# Single and paired changes in a nanobody against precorrin-2 dehydrogenase

The target is precorrin-2 dehydrogenase from an unclassified member of the Spirochaetota; the chain shown may be one domain of the protein.

Target sequence: MKLYPAMLRISDRRAIVIGGGSVALRKIKDLLECGALITVIAPRIHEAVHELAALYPDKIEIINRTYKRGDCAGAAVVFSATDDEGVNREVFKEAREHNIFINAVDDPQNCTFFVPSWFNRGGLIVAVSTSGESPALAARIRRDIESMVPESIADTLEALEKTRILLTGDSEFATLTSPQRGSLLTRIVNNDELLRELVQCYSSGSLKSFIKDLLSNAASSGSGLLE

Starting nanobody, numbered sequentially along the chain: QVQLVETGGGLVQPGGSLRLSCAASGFTFSKYAFGWARQVPGKGLEWVSYILRDGDTFYQDSVKGRFTISRDNAKSTVYLQMNSLKPEDTAVYYCATGDVKSRKSRGRASWGQGTQVTVSS

Backbone model:
Amino acid sequence: MKLYPAMLRISDRRAIVIGGGSVALRKIKDLLECGALITVIAPRIHEAVHELAALYPDKIEIINRTYKRGDCAGAAVVFSATDDEGVNREVFKEAREHNIFINAVDDPQNCTFFVPSWFNRGGLIVAVSTSGESPALAARIRRDIESMVPESIADTLEALEKTRILLTGDSEFATLTSPQRGSLLTRIVNNDELLRELVQCYSSGSLKSFIKDLLSNAASSGSGLLE
Amino acid sequence: QVQLVETGGGLVQPGGSLRLSCAASGFTFSKYAFGWARQVPGKGLEWVSYILRDGDTFYQDSVKGRFTISRDNAKSTVYLQMNSLKPEDTAVYYCATGDVKSRKSRGRASWGQGTQVTVSS
Repeated sequence: MKLYPAMLRISDRRAIVIGGGSVALRKIKDLLECGALITVIAPRIHEAVHELAALYPDKIEIINRTYKRGDCAGAAVVFSATDDEGVNREVFKEAREHNIFINAVDDPQNCTFFVPSWFNRGGLIVAVSTSGESPALAARIRRDIESMVPESIADTLEALEKTRILLTGDSEFATLTSPQRGSLLTRIVNNDELLRELVQCYSSGSLKSFIKDLLSNAASSGSGLLE
Repeated sequence: QVQLVETGGGLVQPGGSLRLSCAASGFTFSKYAFGWARQVPGKGLEWVSYILRDGDTFYQDSVKGRFTISRDNAKSTVYLQMNSLKPEDTAVYYCATGDVKSRKSRGRASWGQGTQVTVSS
């Protein structure tokens, strides 16, 4: 694969969107969901973009003019979402000069990163890429995977995260080493019965006692829970 | 004078449901977009959902499938139906709206005073 799959942390980072149409609107909605600070630059702005900016004035800034050189300054990422090929190339040129990640929508030759078809369910992120060969197939596969993921996955992830925090932050577990904590979590995840019990105990407020009992049984039996 | 008043909060057990209402006055309701944000104890304010003038909606991933935003233009009211509530949904919930007249510069969102939602066993 000629692409490196990565999750970008852009919360509270500047994202620049060049363009104000329906394509730009979709990018703005996604960026807002990721917590980005969004600057939209276009001479014509879709009504829904104005509505979002009015609702989220601390997140979305609108600059109602055409792109000018220098507009990419300070950006973590840039989306070029205009139907003006000249503007798209100028934006790419500026972003490349400053090593800023740029996606020119539907123009893979002017991209330094690609956006997959993705969903987030309670912290589980699934991203599907066909490396630009078929966005429609990527979207279909993403929908198929999304329908296969149980609604309970969010609860499961939450219970596992709370367990990890408990193991690292509570004095009753202070003697566990990092490998021991990892081994315990891996064993829970790979045992369907333990995983169901973990989620049950988290939901009922008995997570700590569940973990204590699990460790006590492992210690007295000499089992591999801490292996 | 723009006024937003949230109601419908309260105490509910995990897995339960609540319906929040945001009654709006002092402006032409149908010309505005609305959103819900929440302030979680020990954390900052986080966006939850929005509904645009044409009825287009959006939800933060942590509430997708559980929460439904809607609007009733005849009653000048925005709703948030919250199902399958979890302890982490515990927060003060705020309704917000924005004036789209300020297309050239940032407007300022108008906020309600909030309603408390507590999800606890």

Every structure and every outcome below was computed by a structure prediction model, and none has been tested in an experiment.

## CDR3 over Ala54, Leu55 and His50

The first mutant was built on the starting design, which served as the first baseline. It carried G98L, a change in CDR3. Gly98 lay close to the target's Ala54 and Leu55, on a helix, but made only slight contact with them. The change was predicted to be strongly deleterious, and the baseline was kept. With Leu98 the model no longer settled on a reliable placement of the nanobody, so no new contacts can be described. A likely reason is size: glycine has no side chain, and leucine adds bulk where the loop already ran close to the helix.

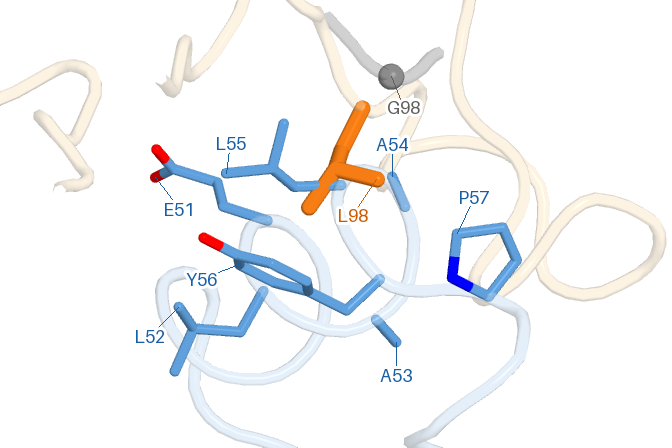
Close-up of G98L, with the mutant laid onto the earlier pose: the old side chain is gray, the new one orange, and the target's residues, including Ala54, Leu55 and Tyr56, are blue. Each close-up shows one of several predicted models, with close polar atoms joined by dashes; the text counts only contacts that most of the models share.

The second mutant carried R103Y, also in CDR3. Arg103 of the binder only grazed the target's His50. Computed binding went down sharply, and the baseline stayed as it was. No trustworthy pose came back for Tyr103. The change swapped a long, positively charged side chain for an aromatic one, but the slight contact seen beforehand does not explain so large a loss.

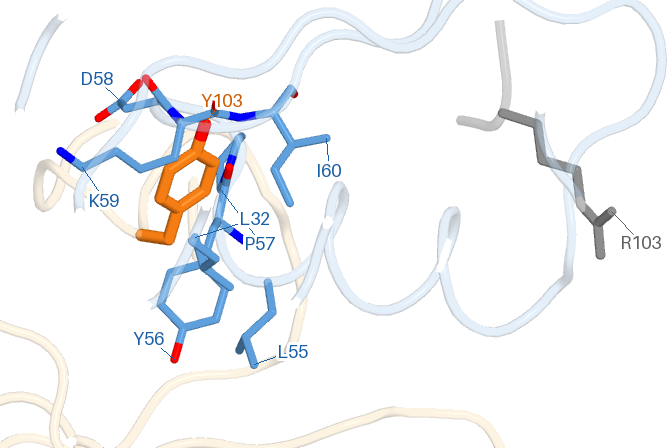
Close-up of R103Y, with the mutant laid onto the earlier pose and target residues including Leu55, Tyr56 and Pro57 drawn.

## CDR2 and CDR1 along the Glu47 to Tyr56 stretch

The next mutant carried R53N in CDR2. Arg53 was heavily engaged: its side chain formed salt bridges with the target's Glu47 and Glu51 and packed against Glu51, while its backbone hydrogen-bonded to Glu51. The modelled interface deteriorated badly, so the change was dropped. The placement of the mutant was too uncertain for contacts to be read from it. Asparagine is shorter and uncharged, so it could not have replaced the salt bridges to the two glutamates, and this probably accounts for much of the loss.

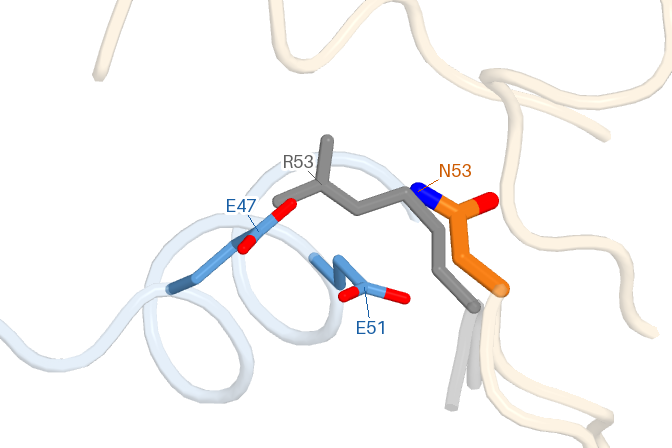
Close-up of R53N, with the target's Glu47 and Glu51 drawn.

The neighbouring CDR2 residue was changed next, with L52V. Leu52 packed against the target's Ala48, Glu51 and Leu52, all on one helix. This change was predicted to be very harmful, and the baseline was retained. The model gave no dependable position for Val52. Valine is also nonpolar but is smaller, so the likely cost was reduced packing against the helix.

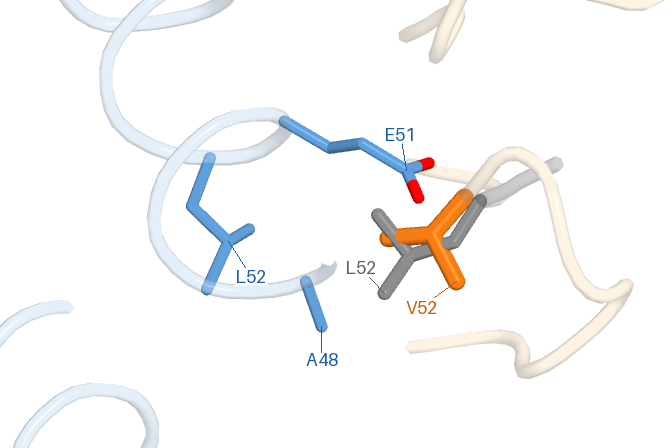
Close-up of L52V, with the mutant laid onto the earlier pose and the target's Ala48, Glu51 and Leu52 drawn.

In CDR1, a mutant carried G35I. Gly35 sat near the target's Leu55 and touched it only lightly. The modelled interaction became much weaker, and the change was not carried forward. Ile35 could not be placed with any assurance. As a cautious inference, a branched, bulky side chain may have had no room at a position occupied by glycine.

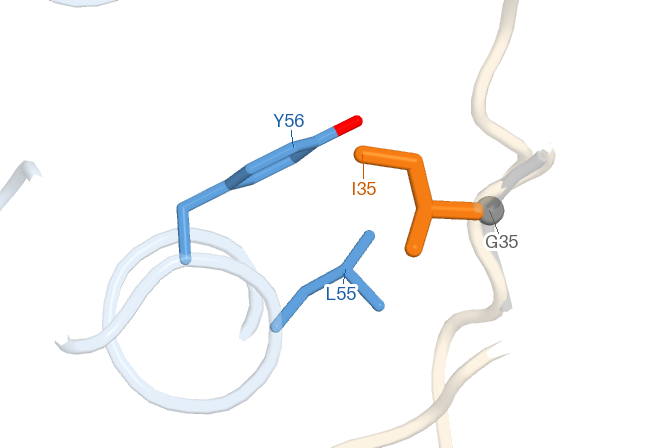
Close-up of G35I, with the mutant laid onto the earlier pose and the target's Leu55 and Tyr56 drawn.

The next mutant carried Y50I in CDR2. Tyr50 packed against the target's Leu52, Leu55 and Tyr56, where the helix gives way to a loop. Computed binding went down, a plain loss rather than a drastic one, and the baseline did not change. The pose was again unreliable, so the fate of these contacts is unknown. Isoleucine is nonpolar like much of this patch, but it lacks the aromatic ring and polar group of tyrosine, and that may be why it served less well beside Tyr56.

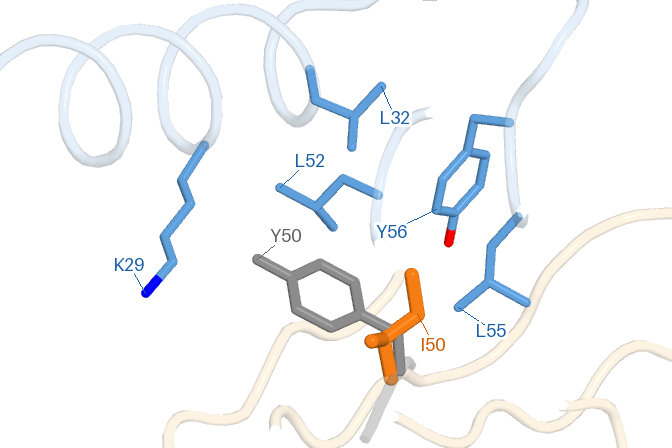
Close-up of Y50I, with target residues including Leu52, Leu55 and Tyr56 drawn.

Two CDR2 changes were then made together, L52G and D56E. Leu52 packed against the target's Ala48, Glu51 and Leu52, and Asp56 formed a salt bridge with the target's Lys29. The pair was predicted to be strongly deleterious and was set aside. Neither new residue had a pose worth interpreting. L52G removed the whole side chain, whereas D56E kept the negative charge and lengthened its carrier. The loss of leucine packing is a plausible cause, but the double mutant cannot separate the two effects.

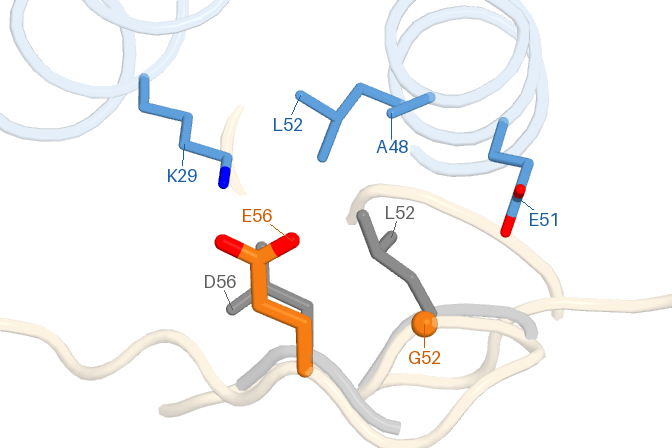
Close-up of L52G and D56E, with the mutant laid onto the earlier pose and the target's Lys29, Ala48, Glu51 and Leu52 drawn.

## CDR3 at Glu51 and CDR2 at Lys29

Attention moved back to CDR3 with a mutant carrying V100T. Val100 packed against the target's Glu51. The modelled interface improved greatly, and this mutant became the new baseline. Thr100 still packed against Glu51, and elsewhere in CDR3 the backbone of Ser105 gained a hydrogen bond with the backbone of the target's Ile62. Threonine is close to valine in size but has a polar hydroxyl group, which probably sits more comfortably beside a charged glutamate.

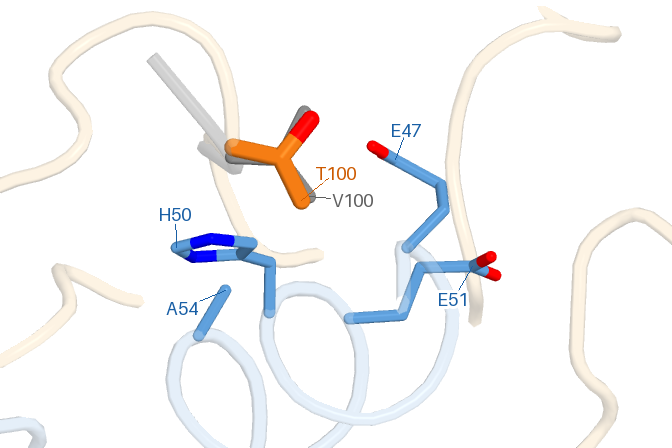
Close-up of V100T, with the target's Glu47, His50, Glu51 and Ala54 drawn.

On the baseline with Thr100, the next mutant carried D56S in CDR2. Asp56 still held its salt bridge with the target's Lys29. The change was predicted to be harmful, to a moderate degree, and was not kept. Ser56 had no lasting contact with the target. Around it, the binder's Trp47 moved its packing from the target's Leu55 to Glu33, Phe58 moved from Glu33 to Lys29, and Arg53 gained a salt bridge with Glu51. These gains evidently did not make up for the loss, most likely because serine has no negative charge to pair with Lys29.

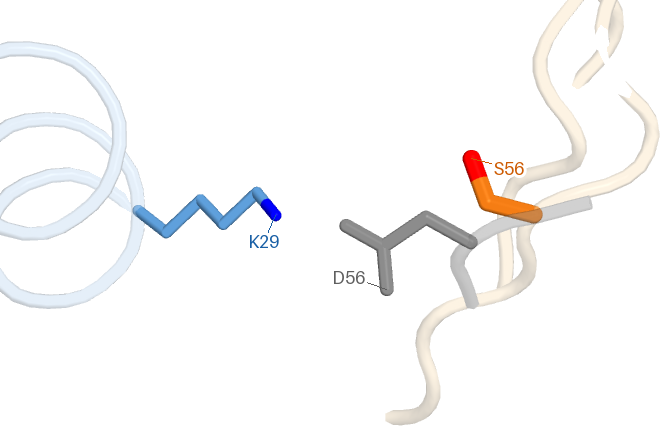
Close-up of D56S, with the target's Lys29 drawn.

## CDR3 from Gly98 to Ser105

Another mutant combined two CDR3 changes, G98P and T100V. Gly98 lightly touched the target's Ala54 and Leu55, and Thr100 packed against Glu51. Computed binding went down steeply, leaving the baseline in place. The model could not position either new residue with confidence. T100V undid the earlier change from valine to threonine, while G98P put a bulkier, more rigid residue where glycine had been. Either could have contributed, and their shares cannot be told apart.

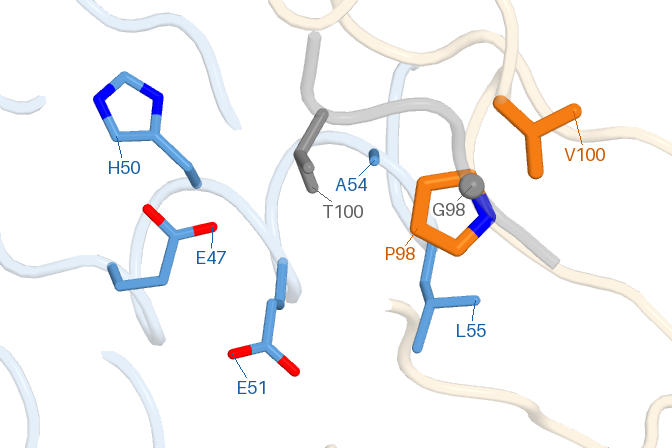
Close-up of G98P and T100V, with the mutant laid onto the earlier pose and target residues including Glu51, Ala54 and Leu55 drawn.

The next CDR3 mutant carried S105N. Ser105 met the target through its backbone, which hydrogen-bonded with the backbone of Ile62. The modelled interaction became much weaker, and the change was discarded. Asn105 kept only a faint contact with Ile62. Nearby, the side chain of Arg106 lost its hydrogen bond to the backbone of the target's Pro57, and Ala109 no longer packed against that proline. Asparagine is larger than serine, and its extra bulk may have shifted this part of the loop.

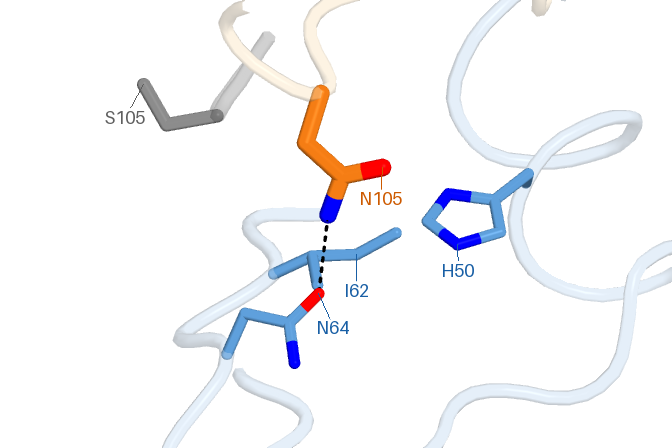
Close-up of S105N, with the old binder laid onto the new pose and the target's His50, Ile62 and Asn64 drawn.

## CDR1 at Glu51 and Leu55, and CDR3 beside it

In CDR1, a mutant carried A33P. Ala33 packed against the target's Glu51 and Leu55. The change was predicted to be beneficial, and the mutant became the baseline. Pro33 packed against the same two residues, so the contacts do not explain the gain. Proline is larger and more rigid than alanine, which may have steadied the loop, though this is only an inference.

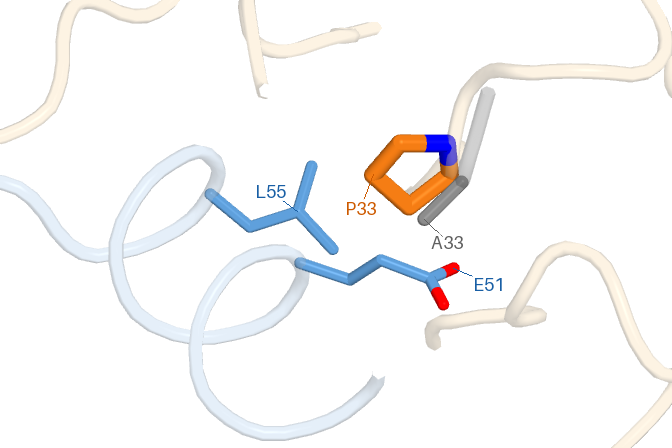
Close-up of A33P, with the target's Glu51 and Leu55 drawn.

With Pro33 now in the baseline, the following mutant paired G98P with R108M in CDR3. Gly98 made slight contact with the target's Ala54 and Leu55, and Arg108 made slight contact with Ala54 and Pro57. The modelled interface deteriorated severely, and neither change was carried forward. No reliable placement emerged for Pro98 or Met108. One change added bulk and the other removed a positive charge, but the light contacts lost do not show which mattered more.

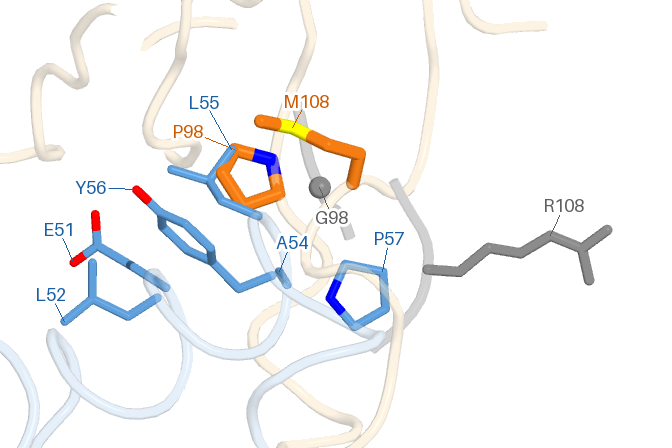
Close-up of G98P and R108M, with the mutant laid onto the earlier pose and target residues including Ala54, Leu55 and Pro57 drawn.

## CDR2 and CDR1 across the helix

Two CDR2 positions were changed together in a mutant carrying L52K and D56G. In this baseline Leu52 packed against the target's Glu51, and Asp56 kept its salt bridge with Lys29. Together the changes were predicted to be highly deleterious, and the baseline held. The model found no convincing pose for the mutant. The nonpolar side chain and the negative charge were both gone, and either loss could have hurt; the pair does not reveal the balance between them.

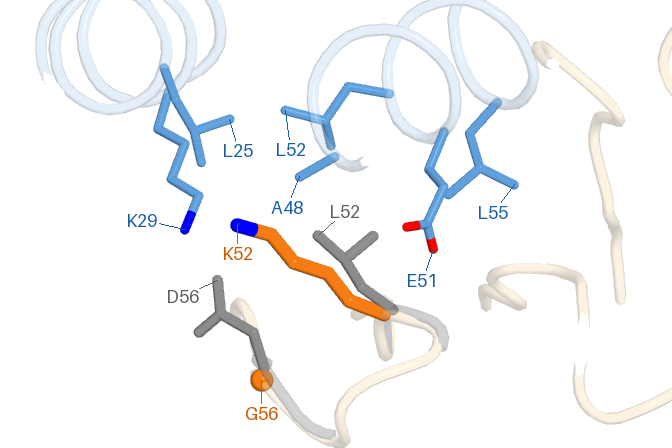
Close-up of L52K and D56G, with the mutant laid onto the earlier pose and target residues including Lys29, Glu51 and Leu52 drawn.

The next mutant also carried two CDR2 changes, Y50H and F58W. Tyr50 packed against the target's Leu52, Leu55 and Tyr56, and Phe58 packed against Glu33. The pair was predicted to be helpful, and the mutant became the new baseline. His50 packed against Leu55 and Tyr56 and formed a hydrogen bond with Tyr56, while Trp58 made only slight contact with Glu33 and Tyr56. Histidine, both aromatic and polar, plausibly suits the tyrosine, but the gain belongs to the pair because neither change was tried alone.

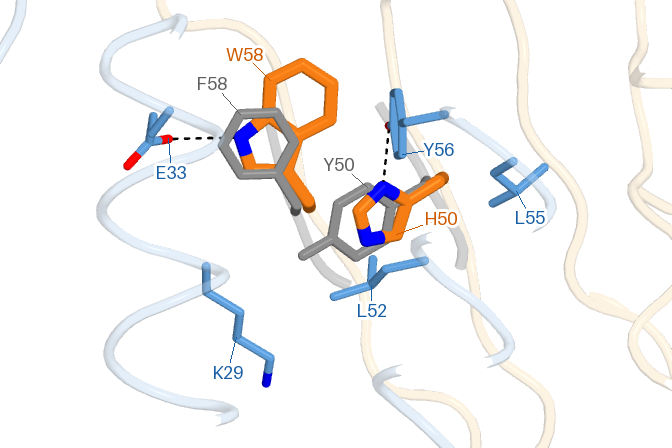
Close-up of Y50H and F58W, with target residues including Glu33, Leu55 and Tyr56 drawn.

The following mutant returned to CDR1 with P33L. Pro33 packed against the target's Glu51. The change was predicted to be very harmful, and Pro33 was kept. Leu33 packed against both Glu51 and Leu55, and salt bridges appeared between the binder's Arg53 and Glu51 and between its Lys86 and Glu158. Against these, the binder's Leu52 lost its packing on Glu51. The contacts alone do not account for so large a drop; leucine's greater size and flexibility may have disturbed neighbouring Leu52.

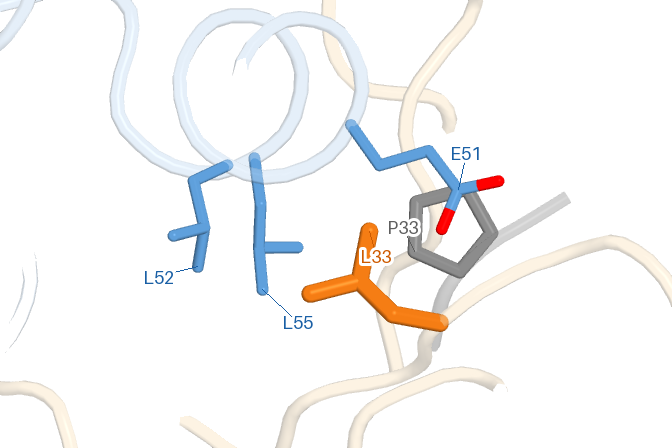
Close-up of P33L, with the target's Glu51, Leu52 and Leu55 drawn.

## The final complex

The last baseline was the best design overall. It carried A33P, Y50H, F58W and V100T, and its computed binding was far above that of the starting nanobody. The model placed it with confidence.

Final nanobody: QVQLVETGGGLVQPGGSLRLSCAASGFTFSKYPFGWARQVPGKGLEWVSHILRDGDTWYQDSVKGRFTISRDNAKSTVYLQMNSLKPEDTAVYYCATGDTKSRKSRGRASWGQGTQVTVSS

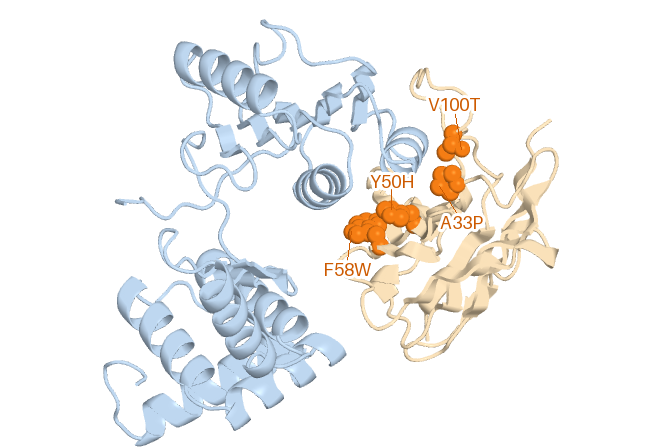
The whole final complex, with the target in pale blue, the binder in pale orange and the side chains that differ from the start shown as orange spheres.

## What this target wants from a binder

The predictions favor a binder centred on the target's helix from Glu47 to Leu55 and the loop that follows at Tyr56.

Position 53 is best filled by a long, positively charged side chain. In the final model Arg53 formed a salt bridge with Glu47, packed against Glu51 and hydrogen-bonded to Glu51 through its backbone. Asparagine there was strongly disfavored.

Position 52 favors leucine, which packed against Glu51 and Leu52 of the target. Valine alone was much worse; glycine and lysine also did badly, though each was tested alongside a change at Asp56.

Position 56 favors a negative charge facing Lys29. Serine alone was worse. Glutamate and glycine appeared only in poor double mutants, so neither was judged on its own.

Position 50, beside Leu55 and Tyr56, appears to suit an aromatic side chain with a polar group. Isoleucine was worse than tyrosine, and histidine came with an improvement shared with F58W.

Position 100 favors threonine over valine next to Glu51, a comparison made directly. Position 33 favors proline over both alanine and leucine, although the contacts do not explain why.

The remaining CDR3 advice is mostly about what to avoid. Position 98 is best left as glycine: leucine alone was much worse, and proline failed in both pairs that included it. Arg103, which hydrogen-bonded to and packed against His50 in the final model, should not give way to tyrosine, nor Ser105 to asparagine. In CDR1, isoleucine at Gly35 is also best avoided. The predictions therefore favor keeping the charged pairings and the leucine packing, and adding no bulk at the two glycines.